# Reading the interface between a minibinder and a DUF2513 protein

The starting design is a 63-residue minibinder whose three helices rest against a DUF2513 domain-containing protein from Pseudomonadaceae.

Target sequence: MDLQIDDFYKDAAGGLLMLYQAFPRKVSLYVEDLIGREEPDEFGLPSKRHQGCLGALLWLAEEGYLRYESTIHFQALDQAVLTEKGFVRLSRAVPGQIADDLSLPPSVLRIQASLAHQLREALKRANSERIAQLARLMFESQSGAPQHPSLHGQAT

Starting binder sequence: NSNSEEQKKAEKLKEYLRSKGVPVEGVNSLFDAMLVAKEAAKNDEEIKKKAKQLSAEWMAEEQ

Structure prediction before any mutation:
Amino acid sequence: MDLQIDDFYKDAAGGLLMLYQAFPRKVSLYVEDLIGREEPDEFGLPSKRHQGCLGALLWLAEEGYLRYESTIHFQALDQAVLTEKGFVRLSRAVPGQIADDLSLPPSVLRIQASLAHQLREALKRANSERIAQLARLMFESQSGAPQHPSLHGQAT
Amino acid sequence: NSNSEEQKKAEKLKEYLRSKGVPVEGVNSLFDAMLVAKEAAKNDEEIKKKAKQLSAEWMAEEQ
């Protein structure tokens, strides 16, 4: 079990979904909206948990899932929006997902099968394993930088 | 998308830390510079006062 990796997936998922809901509108993506408000220390520095969340959002930007114009102190990415890559990947159906209620209209079934919907449901239930599973599915087959060391020499 | 104002603040803090003999090699952001300052502040009240003063000033500017 690796609590830092679970937090990474949760934070990345939360950030992506906030931007998905706003897409294509640019918004200020605040760390406190993802992990809750906390007091900075006497030097104005955020906690390690806050640092990790901001780092996850910056990583999403570096990997091409979102764009932003600037940071707001240590609190937010300003003017953030999903890229086409981020939006399209969140919109696609989760492989092997089987609907719970096949009597629903086809349009509803498509939305429920989407990665964005499944990830939102996993976040609501605090299902860390499912969140990580869905996030890894999102990050597979990236056109950008590799996700792990074995890809650095091959992804170019 | 870089934040050039934050880079200016980072460089000012690094310059101050350097003047106090605190190593800043490899420090590339305001956040990391303030982490270094916080550590140095444990054993240096002058650094502590200065770092807290700068933090307060900069937070007031970021409205």
């Amino acid at each position: 079990m690796d609590l830092q990796i679970d937090d990474f997936y949760k934070d990345a998922a939360g950030g992506l979904l906030m931007l998905y809901q706003a897409f294509p509108r640019k918004v200020s993506l605040y760390v406190e909206d993802l992990i809750g408000r906390e007091e900075p220390d006497e030097f104005g520095l955020p906690s390690k948990r806050h640092q990790g969340c901001l780092g996850a959002l910056l990583w999403l930007a570096e990997e091409g899932y979102l764009r932003y114009e600037s940071t707001i102190h240590f609190q937010a990415l300003d003017q953030a929006v999903l890229t086409e890559k981020g939006f399209v990947r969140l919109s696609r159906a989760v492989p092997g997902q089987i609907a719970d209620d096949l009597s629903l209209p086809p349009s509803v079934l498509r939305i429920q099968a989407s990665l964005a919907h499944q990830l939102r449901e996993a976040l609501k239930r605090a299902n860390s394993e499912r969140i990580a599973q869905l996030a890894r599915l999102m990050f597979e087959s990236q056109s950008g930088a590799p996700q792990h060391p074995s890809l650095h020499g091959q992804a170019t | 998308n870089s934040n050039s104002e934050e880079q200016k603040k980072a460089e000012k803090l690094k310059e101050y830390l350097r003047s106090k003999g605190v190593p800043v090699e490899g420090v590339n952001s305001l956040f990391d510079a303030m982490l270094v300052a916080k550590e140095a502040a444990k054993n240096d009240e002058e650094i502590k006062k200065k770092a807290k003063q700068l933090s307060a000033e900069w937070m007031a500017e970021e409205q």

Helices 2 and 3 gather around the target loop from Asp41 to Pro46, which offers acidic side chains beside the nonpolar Phe43 and Leu45. Along a second stretch of the target, helix 1 reaches Thr71, helix 3 meets His73 and helix 2 covers Phe74. All structures here are computed, so every effect on binding is a prediction and not a measurement.

## Helix 2 beside the target's Pro46

What happens with methionine in place of the binder's Phe31? The design is predicted to bind far better. Phe31 lies against the target's Leu45, Pro46, Gln51 and Phe74, and methionine keeps all of these except Leu45. A slender, flexible side chain may settle among them more easily than a rigid ring. Met31 is carried forward.

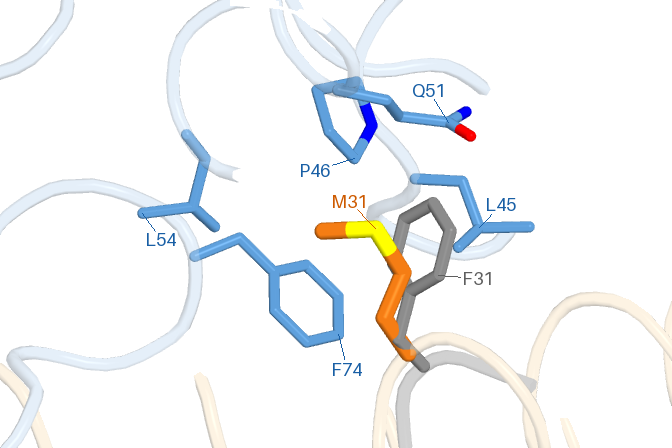
Methionine in place of Phe31, with the old side chain gray, the new one orange, and the target's Leu45, Pro46, Gln51, Leu54 and Phe74 blue. The close-ups each come from a single predicted structure, whose polar contacts are dashed; the discussion ignores those that don't recur across predictions.

## Helices 1 and 3

What does tyrosine in place of Lys9 do on helix 1? Predicted binding improves, and Tyr9 stays. Neither side chain has a steady contact with the target. Elsewhere, the binder's Met34 gains the target's Gly44 and Phe74, the backbone of binder Trp58 hydrogen-bonds to target His73, and binder Ser55 stops pressing against target Phe43. The effect may be indirect, since contacts at position 9 do not explain it.

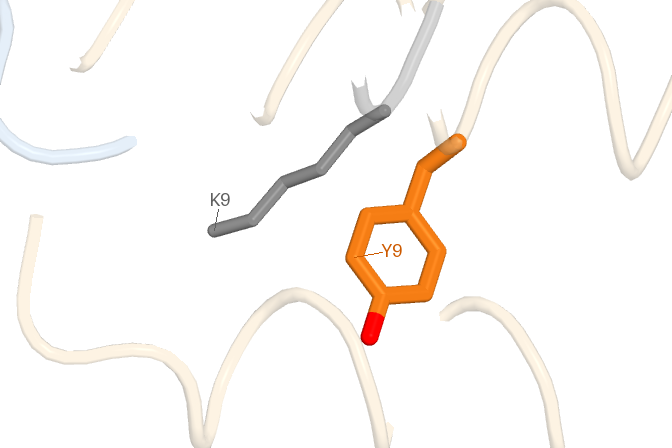
Tyrosine in place of Lys9, with no target residue near enough to draw.

How does the binder fare with asparagine in place of Ser2, methionine in place of Lys48 and phenylalanine in place of Glu61? It is predicted to bind far worse than the best design so far. Position 2 loses its hydrogen bonding to the target's Thr71, and position 48 loses its salt bridge to Glu42 while staying against Phe43. Phe61 adds a backbone hydrogen bond to the target's His73, which glutamate only grazes. The lost polar contacts may outweigh that gain, but no substitution can be singled out, and none is kept.

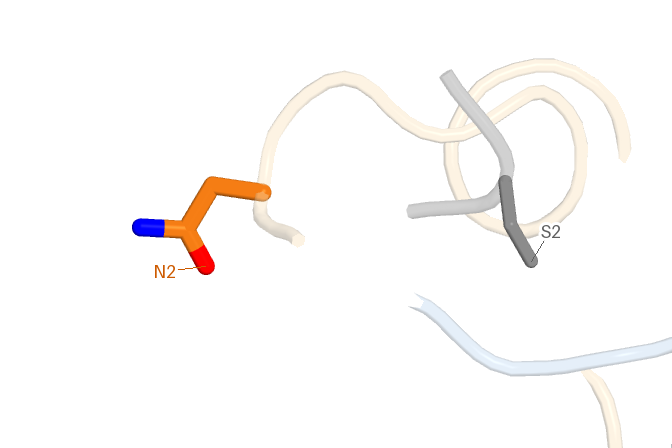
Asparagine in place of Ser2, with the old binder laid onto the new pose and no target residue near enough to draw.

What if methionine in place of Lys48 comes with leucine in place of Ser2 and tyrosine in place of Met59? Predicted binding is about the same, so the best design so far stands. The links from positions 2 and 48 to the target's Thr71 and Glu42 vanish again. Tyr59 stays against target His73, gives up a backbone hydrogen bond there, and reaches Gly44, touching it and bonding to its backbone. The binder's Gln63 also engages the target's Ile72 and His73. Gains and losses plausibly cancel.

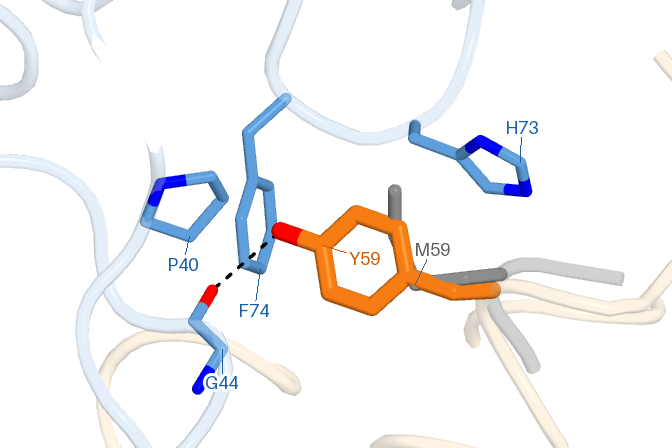
Tyrosine in place of Met59, beside the target's Pro40, Gly44, His73 and Phe74.

## Around the target's Phe43 and Leu45

What follows from leucine in place of Met31, phenylalanine in place of Met34 and isoleucine in place of Lys52? This design is predicted to bind worse and is set aside. On the target, position 31 loses Pro46, position 34 loses Gly44, and position 52 loses Glu42, salt bridge included. The binder's Leu35 also shifts from target Leu45 to Gln51. The methionines may follow the loop's contour better than their replacements, though the three effects are entangled.

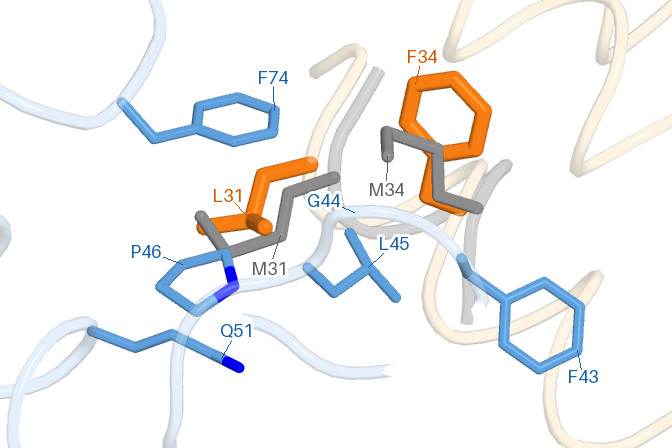
Leucine in place of Met31 and phenylalanine in place of Met34, with the target's Phe43 to Pro46, Gln51 and Phe74.

And tyrosine in place of each of Met34, Ala41 and Lys52? The prediction is far worse binding, and all three are dropped. In the best design so far, Met34 touches the target's Gly44, Leu45 and Phe74, Ala41 meets its Phe43, and Lys52 spans its Glu42 and Phe43. The new design cannot be placed reliably, so its contacts are unknown. Three large rings might crowd the loop.

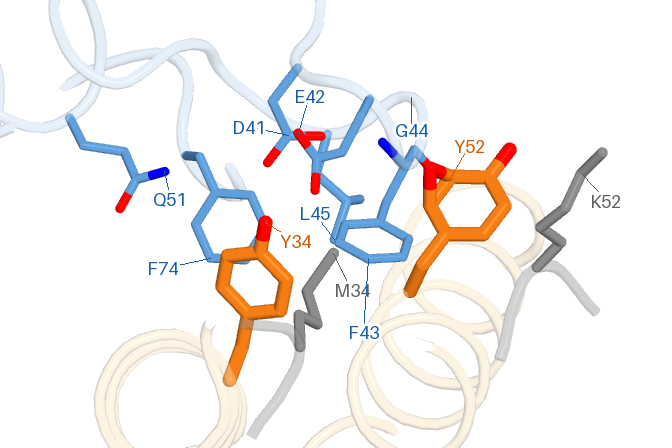
Tyrosines in place of Met34 and Lys52, with the target's Asp41 to Leu45, Gln51 and Phe74.

Where do tyrosine in place of Met31, phenylalanine in place of Lys48 and threonine in place of Ser55 lead? To a design predicted to bind far worse, which is not kept. Tyr31 retains methionine's partners and adds the target's Leu45 and a hydrogen bond to the Pro46 backbone. However, Phe48 cannot form the salt bridge to target Glu42, and Thr55 loses serine's bond to the Phe43 backbone. The binder's Met34, Lys38 and Lys52 also shed contacts with the loop. A gain at one position apparently cannot offset a looser fit nearby.

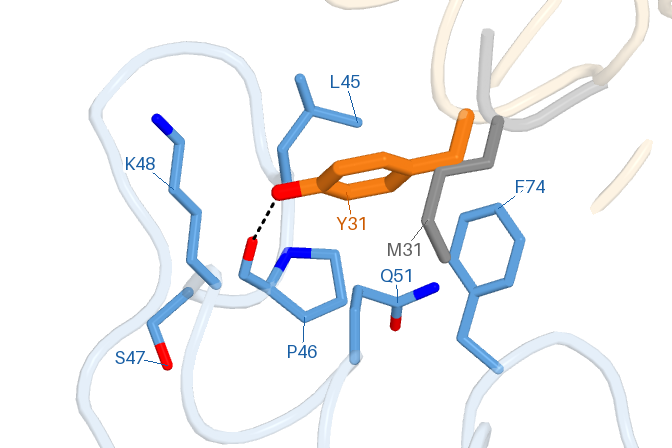
Tyrosine in place of Met31, with target residues including Leu45, Pro46, Gln51 and Phe74.

What does isoleucine in place of Lys52 do alone? It is predicted to bind better, and Ile52 is carried forward. The side chain still rests against the target's Glu42 and Phe43, although the salt bridge goes, as does the bond from binder Trp58 to target His73. Exposed salt bridges compete with water, and a compact nonpolar group beside Phe43 may be worth more here. This also suggests that the earlier setback involving Ile52 came from its companions at positions 31 and 34.

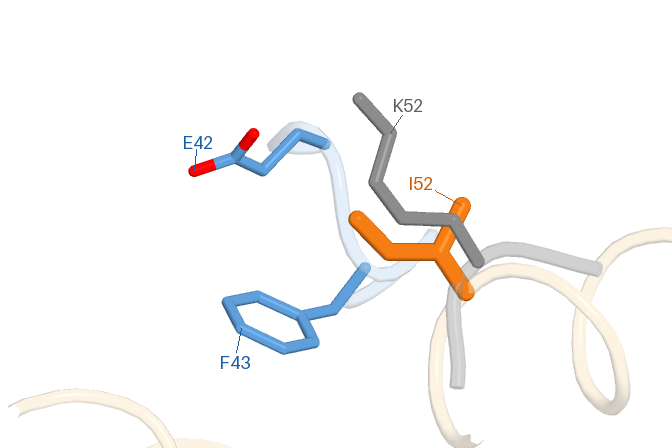
Isoleucine in place of Lys52, beside the target's Glu42 and Phe43.

How about valine in place of Met34? Predicted binding is worse, so methionine remains. Methionine reaches the target's Gly44, Leu45 and Phe74, whereas valine reaches only Leu45. The bond from binder Trp58 to target His73 returns, but the short, branched side chain probably leaves too much surface uncovered.

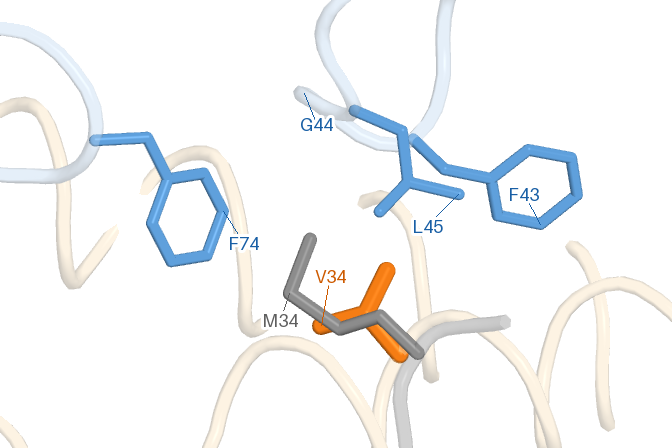
Valine in place of Met34, with the target's Phe43, Gly44, Leu45 and Phe74.

What comes of isoleucine in place of Met34, tyrosine in place of Lys38 and leucine in place of Ser55? The design is predicted to bind far worse and is discarded. No dependable arrangement of the complex emerges. The substitutions remove methionine's reach, the charge that pairs with the target's Asp41, and the hydroxyl that bonds to its Phe43 backbone. Any of these could matter.

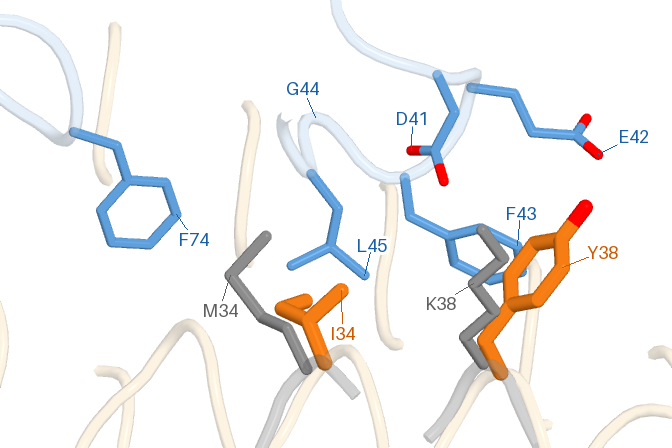
Tyrosine in place of Lys38 and isoleucine in place of Met34, laid onto the earlier design's pose beside the target's Asp41 to Leu45 and Phe74.

## The binder's ends and the target's Ser70 to Asp78

What is the effect of arginine in place of Ser2, tyrosine in place of Ser55 and threonine in place of Glu62? Together they give a design predicted to bind better, and all three are kept. By now Ser2 only brushes the target's Ser70, whereas arginine hydrogen-bonds to it, lies along Ile72 and forms a salt bridge with Asp78. Tyr55 trades a hydrogen bond for close contact with the target's Phe43 and Gly44, and Thr62 turns a glancing touch on target His73 into a hydrogen bond.

The binder's Asn3 also engages the target's Glu69 and Ser70, while Met34 moves from target Gly44 and Phe74 to Phe43. A broader interface may explain the gain, but the credit belongs to the set.

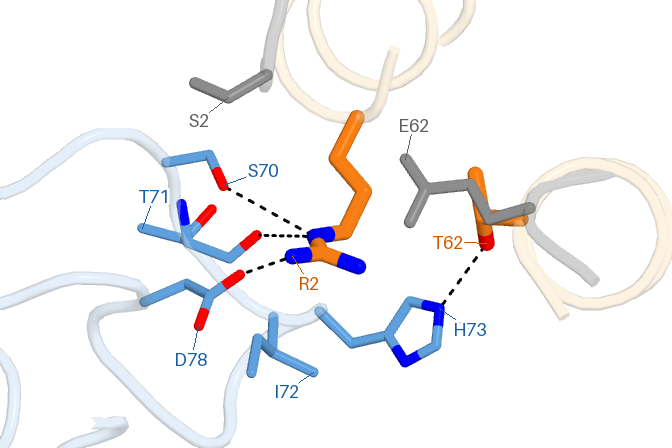
Arginine in place of Ser2 and threonine in place of Glu62, with the old binder laid onto the new pose beside the target's Ser70 to His73 and Asp78.

## Along the target's Asp41 to Leu45

What happens with leucine in place of Lys38? Binding is predicted to be far worse, and lysine stays. Lysine does two jobs: its charged tip pairs with the target's Asp41, and its hydrocarbon stem lies against Phe43 and Leu45. Leucine offers only nonpolar surface. That is a likely cause, although the design has no trustworthy placement to inspect.

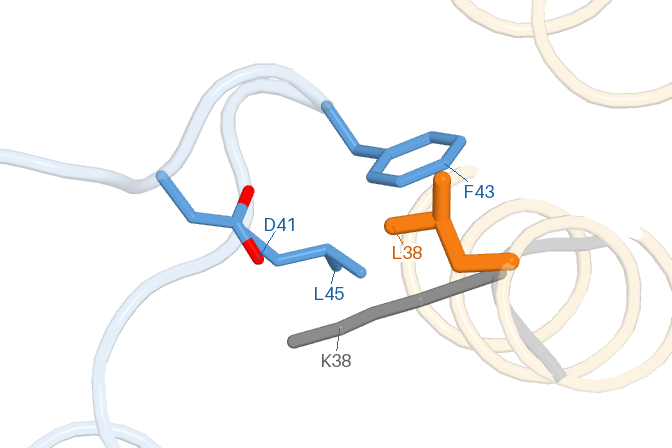
Leucine in place of Lys38, laid onto the earlier design's pose beside the target's Asp41, Phe43 and Leu45.

How does the binder respond to tyrosine in place of Lys38, glutamine in place of Ala51 and threonine in place of Tyr55? It is predicted to bind far worse, leaving the best design so far unchanged. All three original residues touch the target's Phe43, and the new complex is too uncertain to show what replaces those contacts. Losing Lys38 could be enough, but the other substitutions may contribute.

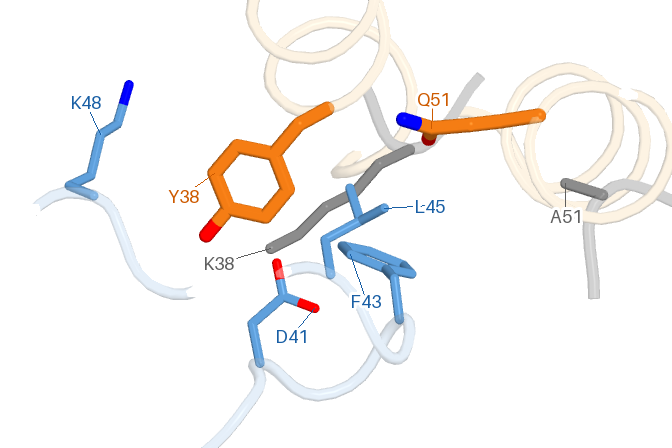
Tyrosine in place of Lys38 and glutamine in place of Ala51, with the target's Asp41, Phe43, Leu45 and Lys48.

What about isoleucine in place of Leu35? Predicted binding is essentially unchanged, and leucine is retained. Both isomers touch the target's Leu45, while only leucine reaches Gln51, which suggests that this extra contact counts for little.

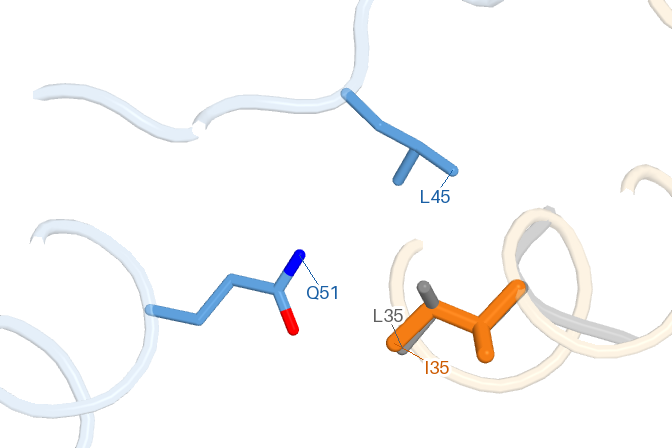
Isoleucine in place of Leu35, beside the target's Leu45 and Gln51.

What does histidine in place of Ile52 bring? The design is predicted to bind worse, so isoleucine stays. Histidine keeps contact with the target's Glu42 and Phe43 and even adds a hydrogen bond to the Glu42 backbone, while binder Met34 swings from target Phe43 back to Gly44 and Phe74. The contacts alone do not explain the decline. Since isoleucine outdoes both lysine and histidine, the position may prefer nonpolar character.

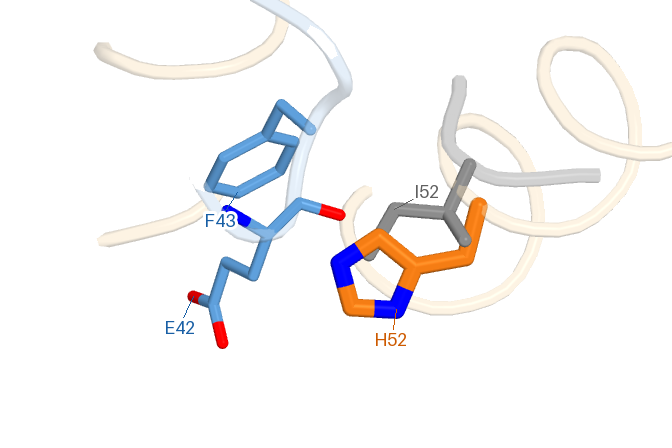
Histidine in place of Ile52, beside the target's Glu42 and Phe43.

And asparagine in place of Lys38? This design is predicted to bind far worse and is not kept. Its position on the target is unresolved. Asparagine is polar but short and uncharged, so it presumably replaces neither the salt bridge to the target's Asp41 nor the stem along Phe43 and Leu45.

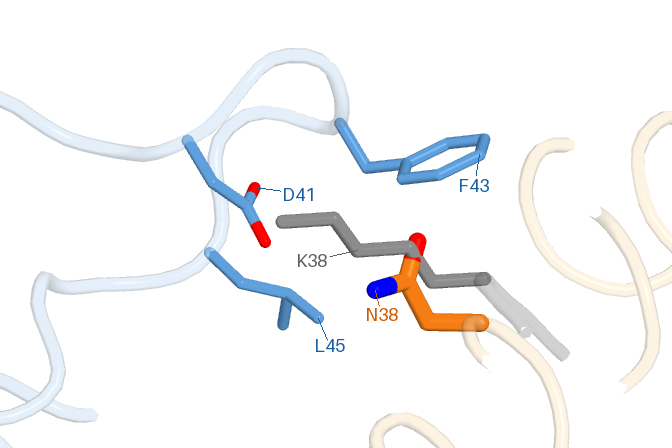
Asparagine in place of Lys38, laid onto the earlier design's pose beside the target's Asp41, Phe43 and Leu45.

## The whole interface

The best design overall carries Arg2, Tyr9, Met31, Ile52, Tyr55 and Thr62. It is predicted to bind far better than the start, with a confidently modeled interface.

Final binder sequence: NRNSEEQKYAEKLKEYLRSKGVPVEGVNSLMDAMLVAKEAAKNDEEIKKKAIQLYAEWMAETQ

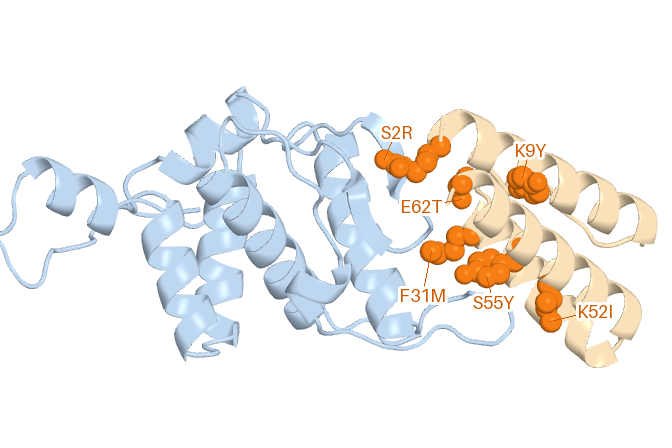
The final complex, with the target pale blue, the binder pale orange and side chains that differ from the start as orange spheres.

What does this target want from a binder? The predictions favor nonpolar cover for its Phe43, Leu45, Pro46 and Phe74: flexible methionines at binder positions 31 and 34, leucine or isoleucine at 35, and isoleucine at 52. They strongly favor the long, positive Lys38 facing target Asp41. Lys48 facing target Glu42 also looks worth keeping, though it is never changed alone. Arg2, Tyr55 and Thr62 are favored as a group, supplying a charge, an aromatic face and a hydroxyl, and Tyr9 helps for no clear reason.

The predictions argue against neutral replacements for Lys38, short valine at 34, histidine at 52, aromatic rings at 31, and several bulky rings introduced around the loop at once.